The target is a TetR family transcriptional regulator from Salinibacter.

Target sequence: MPRSPTFDRDAKVEQAMQLFWEKGYESTSVQDLVDHLGLNRSSLYNAFGGKHELYLEALDRYRQEDIEWLRGQLREAPTALKGIRQAFVTVAERATESCCGCFTTNAAVECAPRDASTQKRARESFEKMRSLFRTAVEQAQEEGAVDPSRDAKALGCHLTNVYNGIHLTAKTDPPDAVVQDIVEETLRGLTCSARDASP

Starting binder, a nanobody numbered sequentially along its chain: QVQLVESGGGLVQPGGSLRLSCAASRSLYSFLSVGWYRQAPGKERESVASHVIFGPNEYADSVKGRFTISRDNAKNTVYLQMNSLKPEDTAVYYCTTKDISTKEESWGQGTQVTVSS

Structure prediction before any mutation:
Amino acid sequence: MPRSPTFDRDAKVEQAMQLFWEKGYESTSVQDLVDHLGLNRSSLYNAFGGKHELYLEALDRYRQEDIEWLRGQLREAPTALKGIRQAFVTVAERATESCCGCFTTNAAVECAPRDASTQKRARESFEKMRSLFRTAVEQAQEEGAVDPSRDAKALGCHLTNVYNGIHLTAKTDPPDAVVQDIVEETLRGLTCSARDASP
Amino acid sequence: QVQLVESGGGLVQPGGSLRLSCAASRSLYSFLSVGWYRQAPGKERESVASHVIFGPNEYADSVKGRFTISRDNAKNTVYLQMNSLKPEDTAVYYCTTKDISTKEESWGQGTQVTVSS
Repeated sequence: MPRSPTFDRDAKVEQAMQLFWEKGYESTSVQDLVDHLGLNRSSLYNAFGGKHELYLEALDRYRQEDIEWLRGQLREAPTALKGIRQAFVTVAERATESCCGCFTTNAAVECAPRDASTQKRARESFEKMRSLFRTAVEQAQEEGAVDPSRDAKALGCHLTNVYNGIHLTAKTDPPDAVVQDIVEETLRGLTCSARDASP
Repeated sequence: QVQLVESGGGLVQPGGSLRLSCAASRSLYSFLSVGWYRQAPGKERESVASHVIFGPNEYADSVKGRFTISRDNAKNTVYLQMNSLKPEDTAVYYCTTKDISTKEESWGQGTQVTVSS
């Protein structure tokens, strides 16, 4: 039987995730990985299969945590609208503090058009996000916070797009108010009735 | 109120390893950040390792490559794997969290790590 690795495999995936998140897939060389992880090339290939396989594993770790975090925010809040608000406020705050953006969105932009494995993963994450936001909107409609005549499926798509867009916008290091304005206009649009739609 | 309970400290020889654990009374997903600080006798507390949502893990320069923060979300537990320990790592280690909504910081009681021949 082959010997177990002499290192903490999960810790190495986390370290690789940090490097890929900062540099992107193409800009990260195998040498960068061996230097960052403190492994030789043989150990890297034996443990993970290669750069692409390690990238996908890192992406999957990020995706799982990202989706579970969003689910928690939306489900654990006192009301559905408060959950939606907190999710947007939090992503806006973290995105403006971080230089790295969202790993899943970065992967979609960089790799998905030419990498079916990355495309599938990004698509699945975005589908889950749309479903989570749709469910939260439906609950907010039941609670009386969102007009029940609005299309919750369409709102879920819109909220997901804005959520991902905040990560992109923040990477350009805009004035602080830009991301804040995006969040406030999104939430206003979500709760706006026909009678309250005045500018 | 969040309760944080550290364990896993102790006495170890230089070059040895320890794994610290911090059990939280709430879901780790409810925190903006989780992390580890340490305080050596007569010194100020310093950040050792942290995880902030939507960001990479961060480490103090003095521990990079030797220490690894990790989490078990199912058990609401944060870990600090400490390898290649040095006498200067001797300190009380504190688990910390920051609430995602209120931004309130919570601290454990600390666990002693002593690295000595």

Every structure and every effect described here is computed, not measured: the effects rest on how a structure prediction model scores each interface.

The first variant carries N57->E. N57 sits in the binder's CDR2 loop, where it hydrogen-bonds to the target's E14 and rests against it. The mutation is predicted to be deleterious, so N57 stays. The model finds no trustworthy placement for the new side chain. A likely reason is charge: glutamate puts a negative group where the target already has one, while asparagine is neutral.

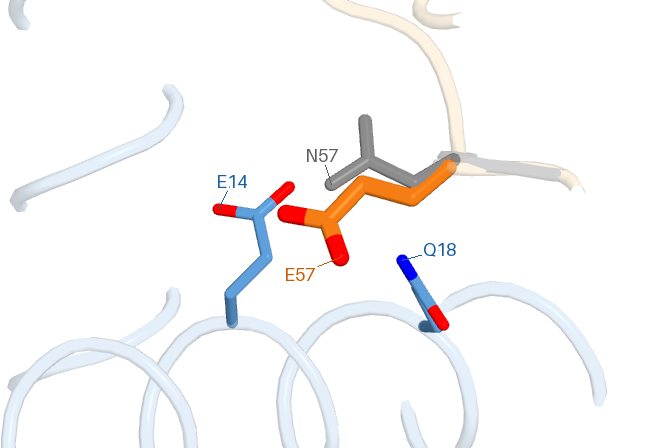
N57->E laid onto the earlier design's pose, with the old side chain in gray, the new one in orange and the target's E14 and Q18 in blue. Dashes in these pictures mark polar contacts in a single prediction; the text follows the consensus of the predictions, so the two can differ.

The next variant makes a different change at the same place, N57->D. Aspartate is close to asparagine in size but carries a negative charge, and the residue it replaces has the same contacts with the target's E14 as before. This variant also ranks worse than the running best, which is still the starting design. Again the model offers no placement it trusts. Since aspartate nearly matches asparagine in size, repulsion from E14 seems a more likely cause than bulk.

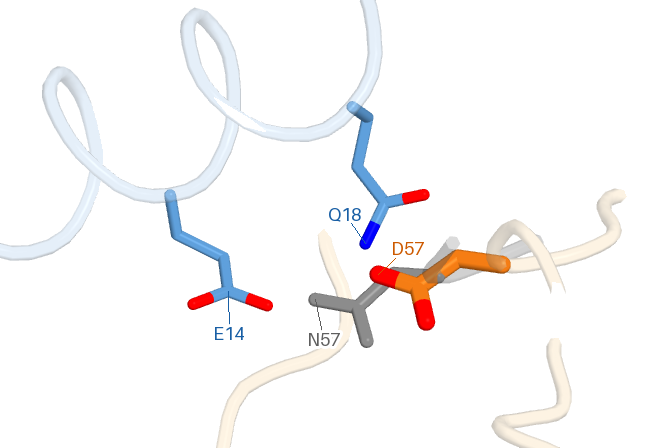
N57->D in close-up, with the target's E14 and Q18.

Now the CDR3 loop, with I100->V. In the running best, I100 lies against the target's W69 and T90, a greasy contact beside an aromatic ring. Trimming it to valine is predicted to be neutral, and the isoleucine is kept. V100 still reaches W69 and T90, and its backbone gains a hydrogen bond to the target's Q86. Elsewhere, the binder's N57 and T68 lose some contact with E14 and A11. The preserved hydrophobic contact probably explains why so little changes.

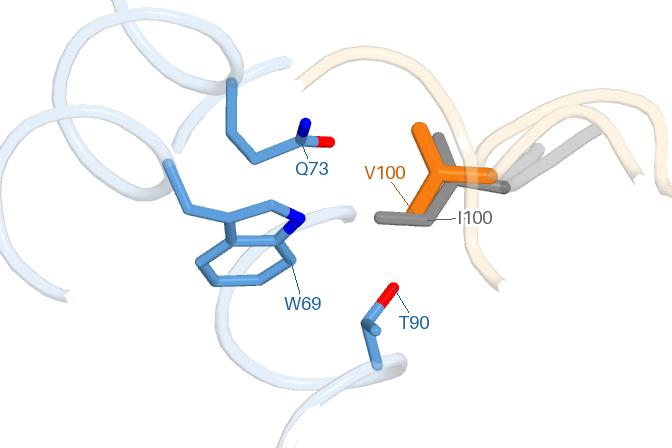
I100->V in close-up, with the target's W69, Q73 and T90.

Back in CDR2, the next variant has G55->Q. Glycine has no side chain, and at this position it makes only slight contact with the target's W21 and R94. The mutation is predicted to be beneficial, and Q55 joins the running best. The glutamine now sits against the target's S98, and the neighboring P56 picks up contact with E22, although I53 loses a backbone hydrogen bond to R94. The likely gain is reach: a long, polar side chain now meets a polar part of the target where there was none before.

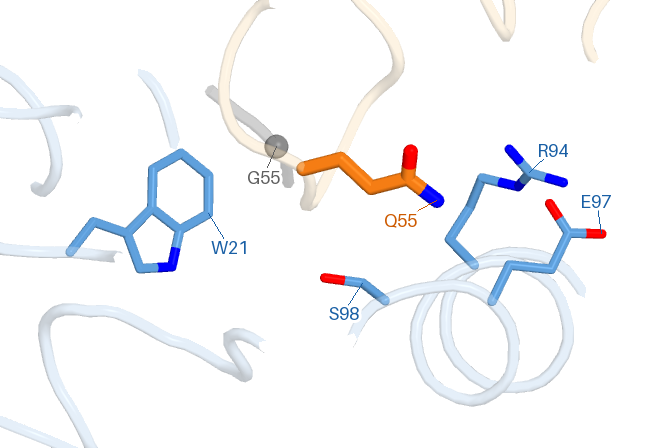
G55->Q in close-up, with the target's W21, R94, E97 and S98.

One position earlier in the same loop is F54, a large aromatic residue that touches the target's W69, T90, V91, R94 and H167. The variant is F54->H. It ranks higher than the running best, so H54 is carried forward. Histidine keeps the contacts with W69, T90, V91 and R94 and gives up the one with H167. It is still aromatic but smaller and more polar than phenylalanine, which may suit a surface that mixes a tryptophan with polar and charged residues.

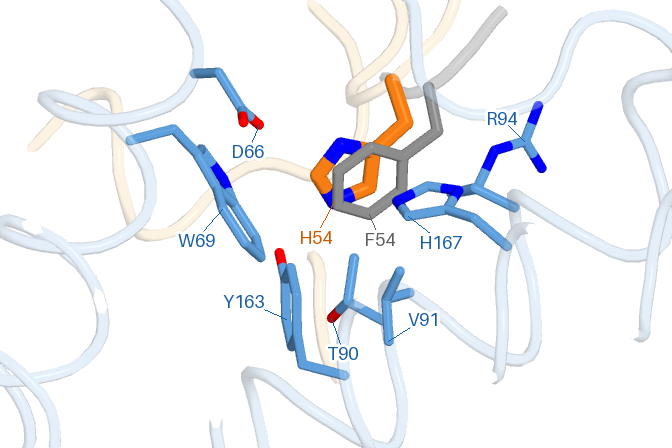
F54->H in close-up, with the target's D66, W69, T90, V91, R94, Y163 and H167.

I53, also in CDR2, now rests against the target's W69 and T90. The next variant swaps it for an isomer, I53->L. This is a poorer predicted binder, and isoleucine stays. Leucine holds on to W69 and T90 and even adds R94, so its own contacts don't explain the loss. Two contacts disappear elsewhere, between the binder's Y29 and E76 and between its I100 and Q86. The two side chains are equal in size but branch at different points, so shape may matter here more than bulk.

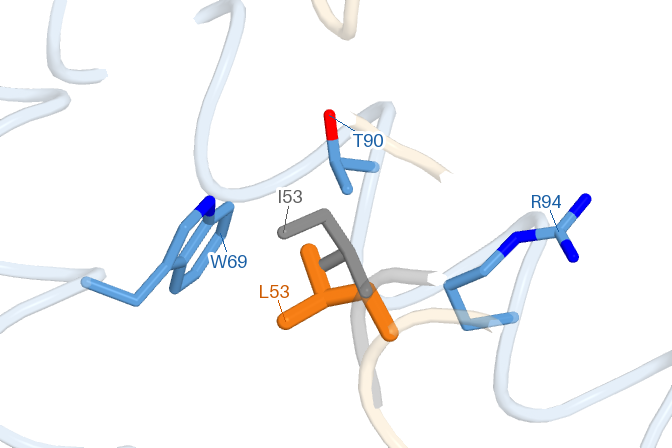
I53->L in close-up, with the target's W69, T90 and R94.

I100 comes up again, this time as I100->S. In the current design the isoleucine touches the target's Q86 and T90. Replacing it with a small polar residue makes no real difference to the predicted ranking, and I100 remains. The serine trades greasy contact for hydrogen bonds to the target's W69 and Q73. Around it, the binder's R19 gains a salt bridge with D8, while S27 loses a hydrogen bond to E76. The new polar contacts may roughly pay for the lost hydrophobic one.

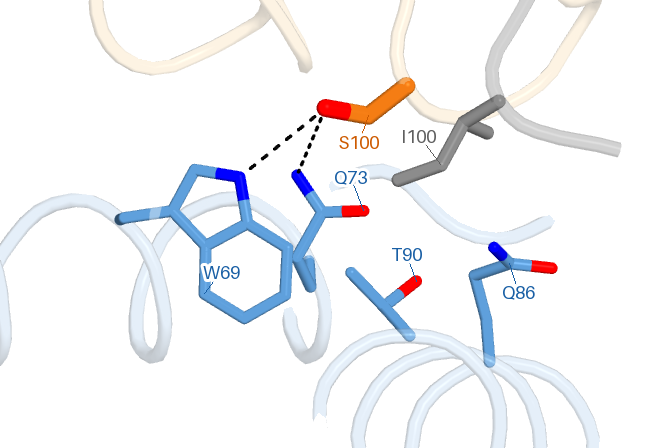
I100->S in close-up, with the target's W69, Q73, Q86 and T90.

The same isoleucine, with the same contacts to Q86 and T90, is then changed in the other direction, I100->F, to a large aromatic side chain. The variant ranks lower than the running best and is dropped. That isn't for want of contact: F100 touches W69, Q73, Q86 and T90. But nearby, the binder's S27 loses its hydrogen bond to E76, and Y29 loses its backbone hydrogen bond to Q73. Bulk is a plausible culprit, since the smaller valine and serine were both tolerated.

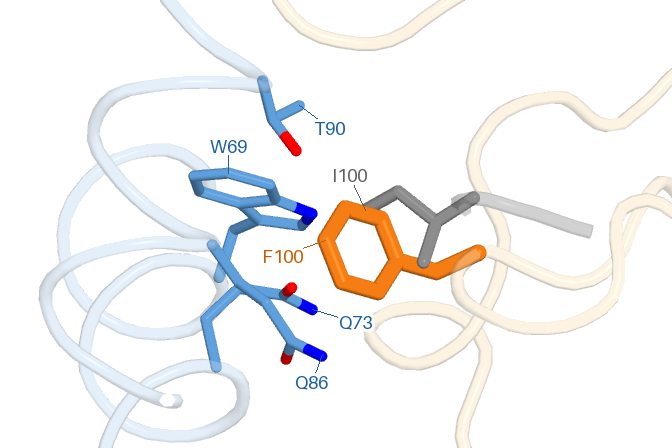
I100->F in close-up, with the target's W69, Q73, Q86 and T90.

In CDR1, Y29 spreads over the target's E68, W69, G72 and E76, and its backbone hydrogen-bonds to Q73. The variant is Y29->T, which exchanges a big aromatic side chain for a small one. It is predicted to be beneficial, and T29 becomes part of the running best. The threonine keeps only W69 and the backbone hydrogen bond to Q73. Meanwhile, the binder's Q55 gains hydrogen bonds to E97 and to the backbone of R94, though S101 and K103 lose contacts with Q86 and E93. A smaller residue here may let the rest of the interface settle better.

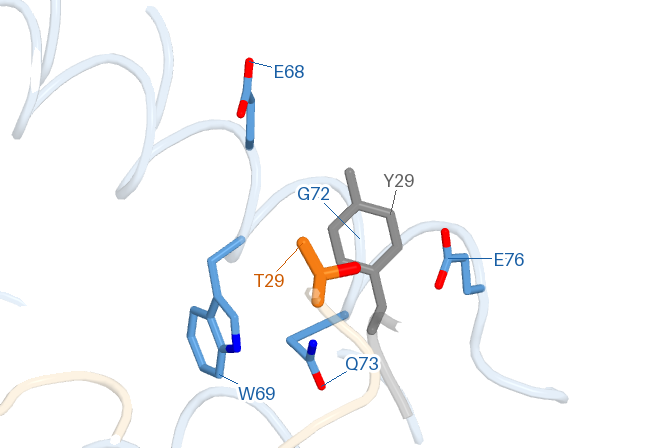
Y29->T in close-up, with the target's E68, W69, G72, Q73 and E76.

T29, now touching W69 and hydrogen-bonding to Q73 through its backbone, is itself replaced in the next variant, T29->P. The change is a predicted loss, and threonine stays. Both of those contacts persist with proline, so they don't account for the result. Proline's rigid ring, which limits how the backbone can bend, is one possible reason.

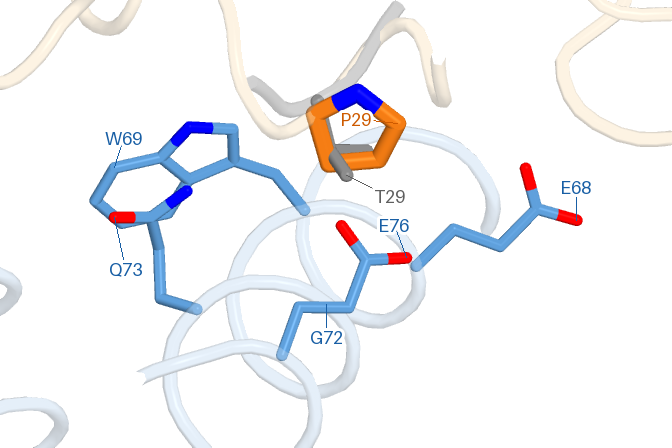
T29->P in close-up, with the target's E68, W69, G72, Q73 and E76.

At N57, the contacts have grown: it hydrogen-bonds to the target's E14 with its side chain and to Q18 with its backbone, and also rests against Q18. The variant N57->G removes the side chain altogether. The predicted effect is strongly deleterious, and N57 is retained. The model has no dependable pose for the glycine version. Losing the side chain's hydrogen bond to E14 is the simplest explanation.

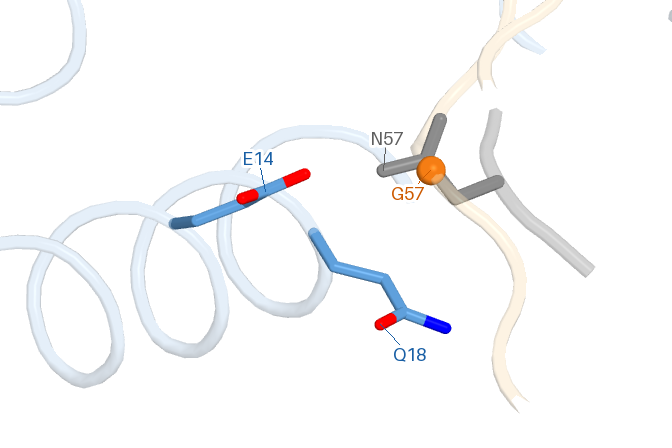
N57->G in close-up, with the target's E14 and Q18.

S101, in CDR3, has only a glancing contact with the target's Q86. The variant is S101->P. It ranks worse than the running best, so the serine remains. P101 has the same glancing contact, the binder's K103 regains a salt bridge with E93, and the neighboring I100 loses touch with T90. Proline's stiffness may disturb the loop, but the contacts alone don't settle it.

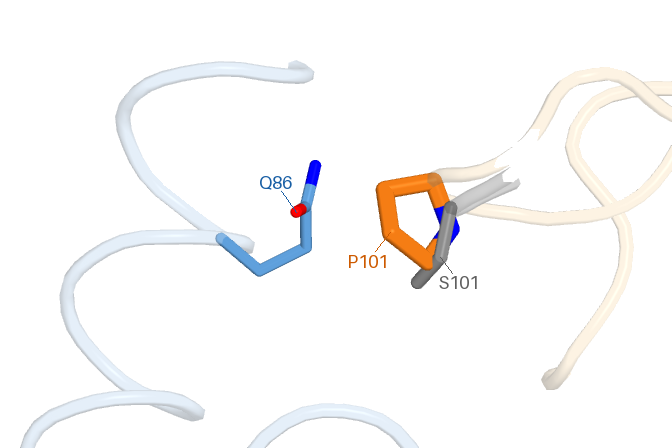
S101->P in close-up, with the target's Q86.

N57->E, already seen in the starting design, is now made in the current one, where the asparagine contacts both E14 and Q18. The variant ranks far below the running best, and N57 holds its place. As before, no confident placement emerges. The clash of like charges with E14 remains the likeliest reading, and the improved surroundings don't rescue it.

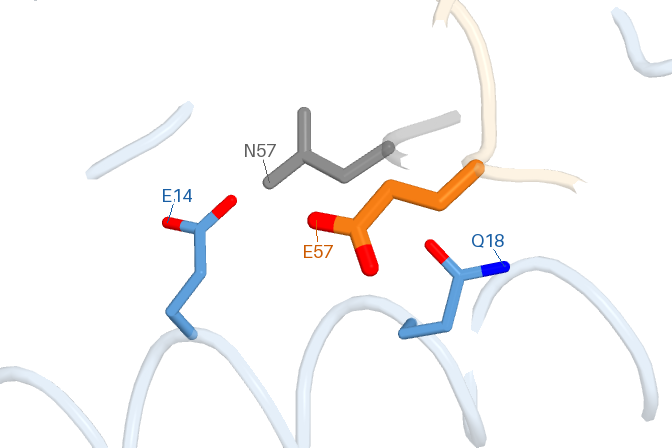
N57->E in the current design, in close-up, with the target's E14 and Q18.

P56, between Q55 and N57 in CDR2, lies against the target's W21 and C100. In the next variant it becomes glutamine, P56->Q. The prediction is neutral, and proline is kept. Q56 maintains both contacts and adds a hydrogen bond from its side chain to the backbone of Q18. One extra polar contact evidently isn't enough to shift the ranking, perhaps because the neighborhood is largely hydrophobic.

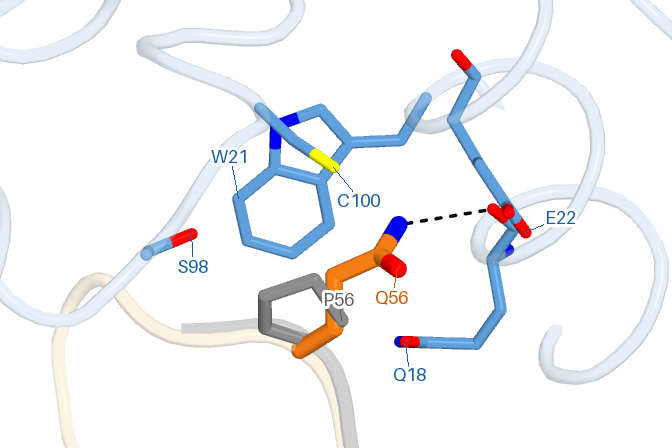
P56->Q in close-up, with the target's Q18, W21, E22, S98 and C100.

The same proline, with the same contacts to W21 and C100, is next changed to a flexible hydrophobic residue, P56->L. This variant is a better predicted binder than the running best, and L56 is carried forward. Leucine covers Q18, W21, E22 and C100, and the binder's S70 gains contact with E14. Wider greasy contact around W21 is the probable benefit.

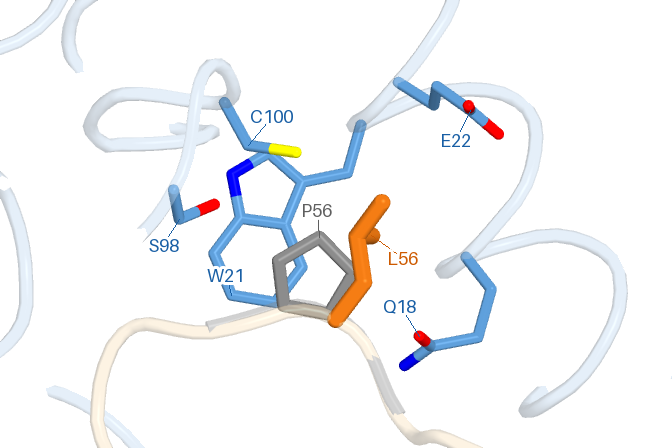
P56->L in close-up, with the target's Q18, W21, E22, S98 and C100.

S30, in CDR1, has no steady contact with the target. The variant S30->R gives it a long, positively charged side chain. It ranks far worse, and the serine stays. On paper the charge looks welcome, since R30 does reach the target's E76, and K103 recovers its salt bridge with E93. But the binder's H54 loses its contacts with T90, Y163 and H167. The large side chain may come at the expense of that central histidine.

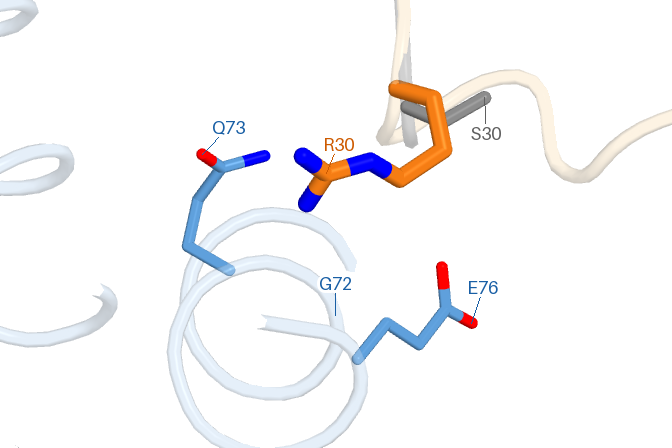
S30->R in close-up, with the target's G72, Q73 and E76.

I53 returns with I53->V, a slightly shorter side chain with the same early branching. The isoleucine now touches only the target's W69. The mutation is predicted to be beneficial, and V53 enters the running best. Valine keeps the contact with W69, while H54 loses a hydrogen bond to Y163, so the contacts don't explain the gain. A compact side chain that branches close to the backbone may simply fit better here, which would also agree with leucine's poorer showing.

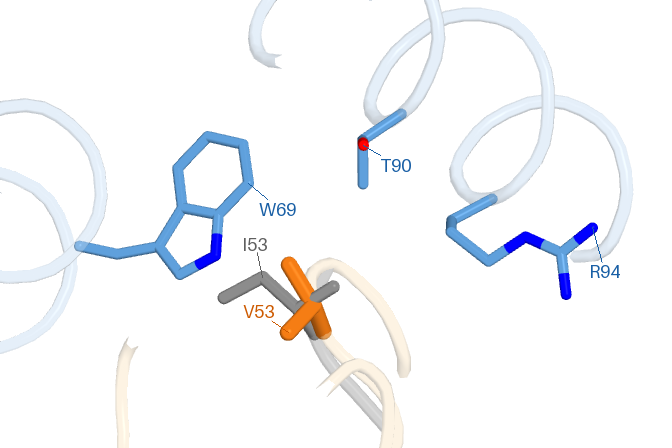
I53->V in close-up, with the target's W69, T90 and R94.

That variant is the overall best. It carries Y29->T, I53->V, F54->H, G55->Q and P56->L, and it ranks far better than the starting design, with a confidently predicted interface.

Final binder sequence: QVQLVESGGGLVQPGGSLRLSCAASRSLTSFLSVGWYRQAPGKERESVASHVVHQLNEYADSVKGRFTISRDNAKNTVYLQMNSLKPEDTAVYYCTTKDISTKEESWGQGTQVTVSS

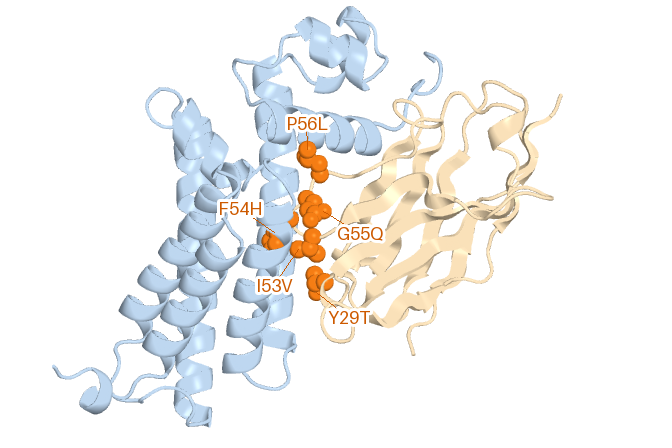
The whole final complex, with the target in pale blue, the binder in pale orange, and the side chains that differ from the start shown as orange spheres.

What the predictions favor for this target is a CDR2 loop that changes character from one residue to the next. Position 53 wants a compact hydrophobic side chain against W69, with valine ahead of isoleucine and leucine behind both. Position 54 prefers histidine to phenylalanine, beside W69, T90, V91 and R94. Position 55 rewards a long polar side chain: in the final model, glutamine hydrogen-bonds to E97 and the backbone of R94. Position 56 favors leucine around W21 and C100, while proline and glutamine rank about equally. Position 57 is the strictest: it wants a neutral side chain that can hydrogen-bond to E14. Negative charge fails there, and so does having no side chain.

The other loops call for restraint. Position 29 does better with threonine than with tyrosine or proline, and position 30 is better left as serine than filled with arginine. At position 100, isoleucine, valine and serine are nearly interchangeable, but phenylalanine is too much; at 101, proline is best avoided. The target's acidic residues also meet positive charges in the final model, where R19 pairs with D8 and R71 with E65. Those two arginines were never varied, so their importance is only an expectation. More broadly, extra contacts are a poor guide on their own: leucine at 53, phenylalanine at 100 and arginine at 30 all gained some and still ranked lower.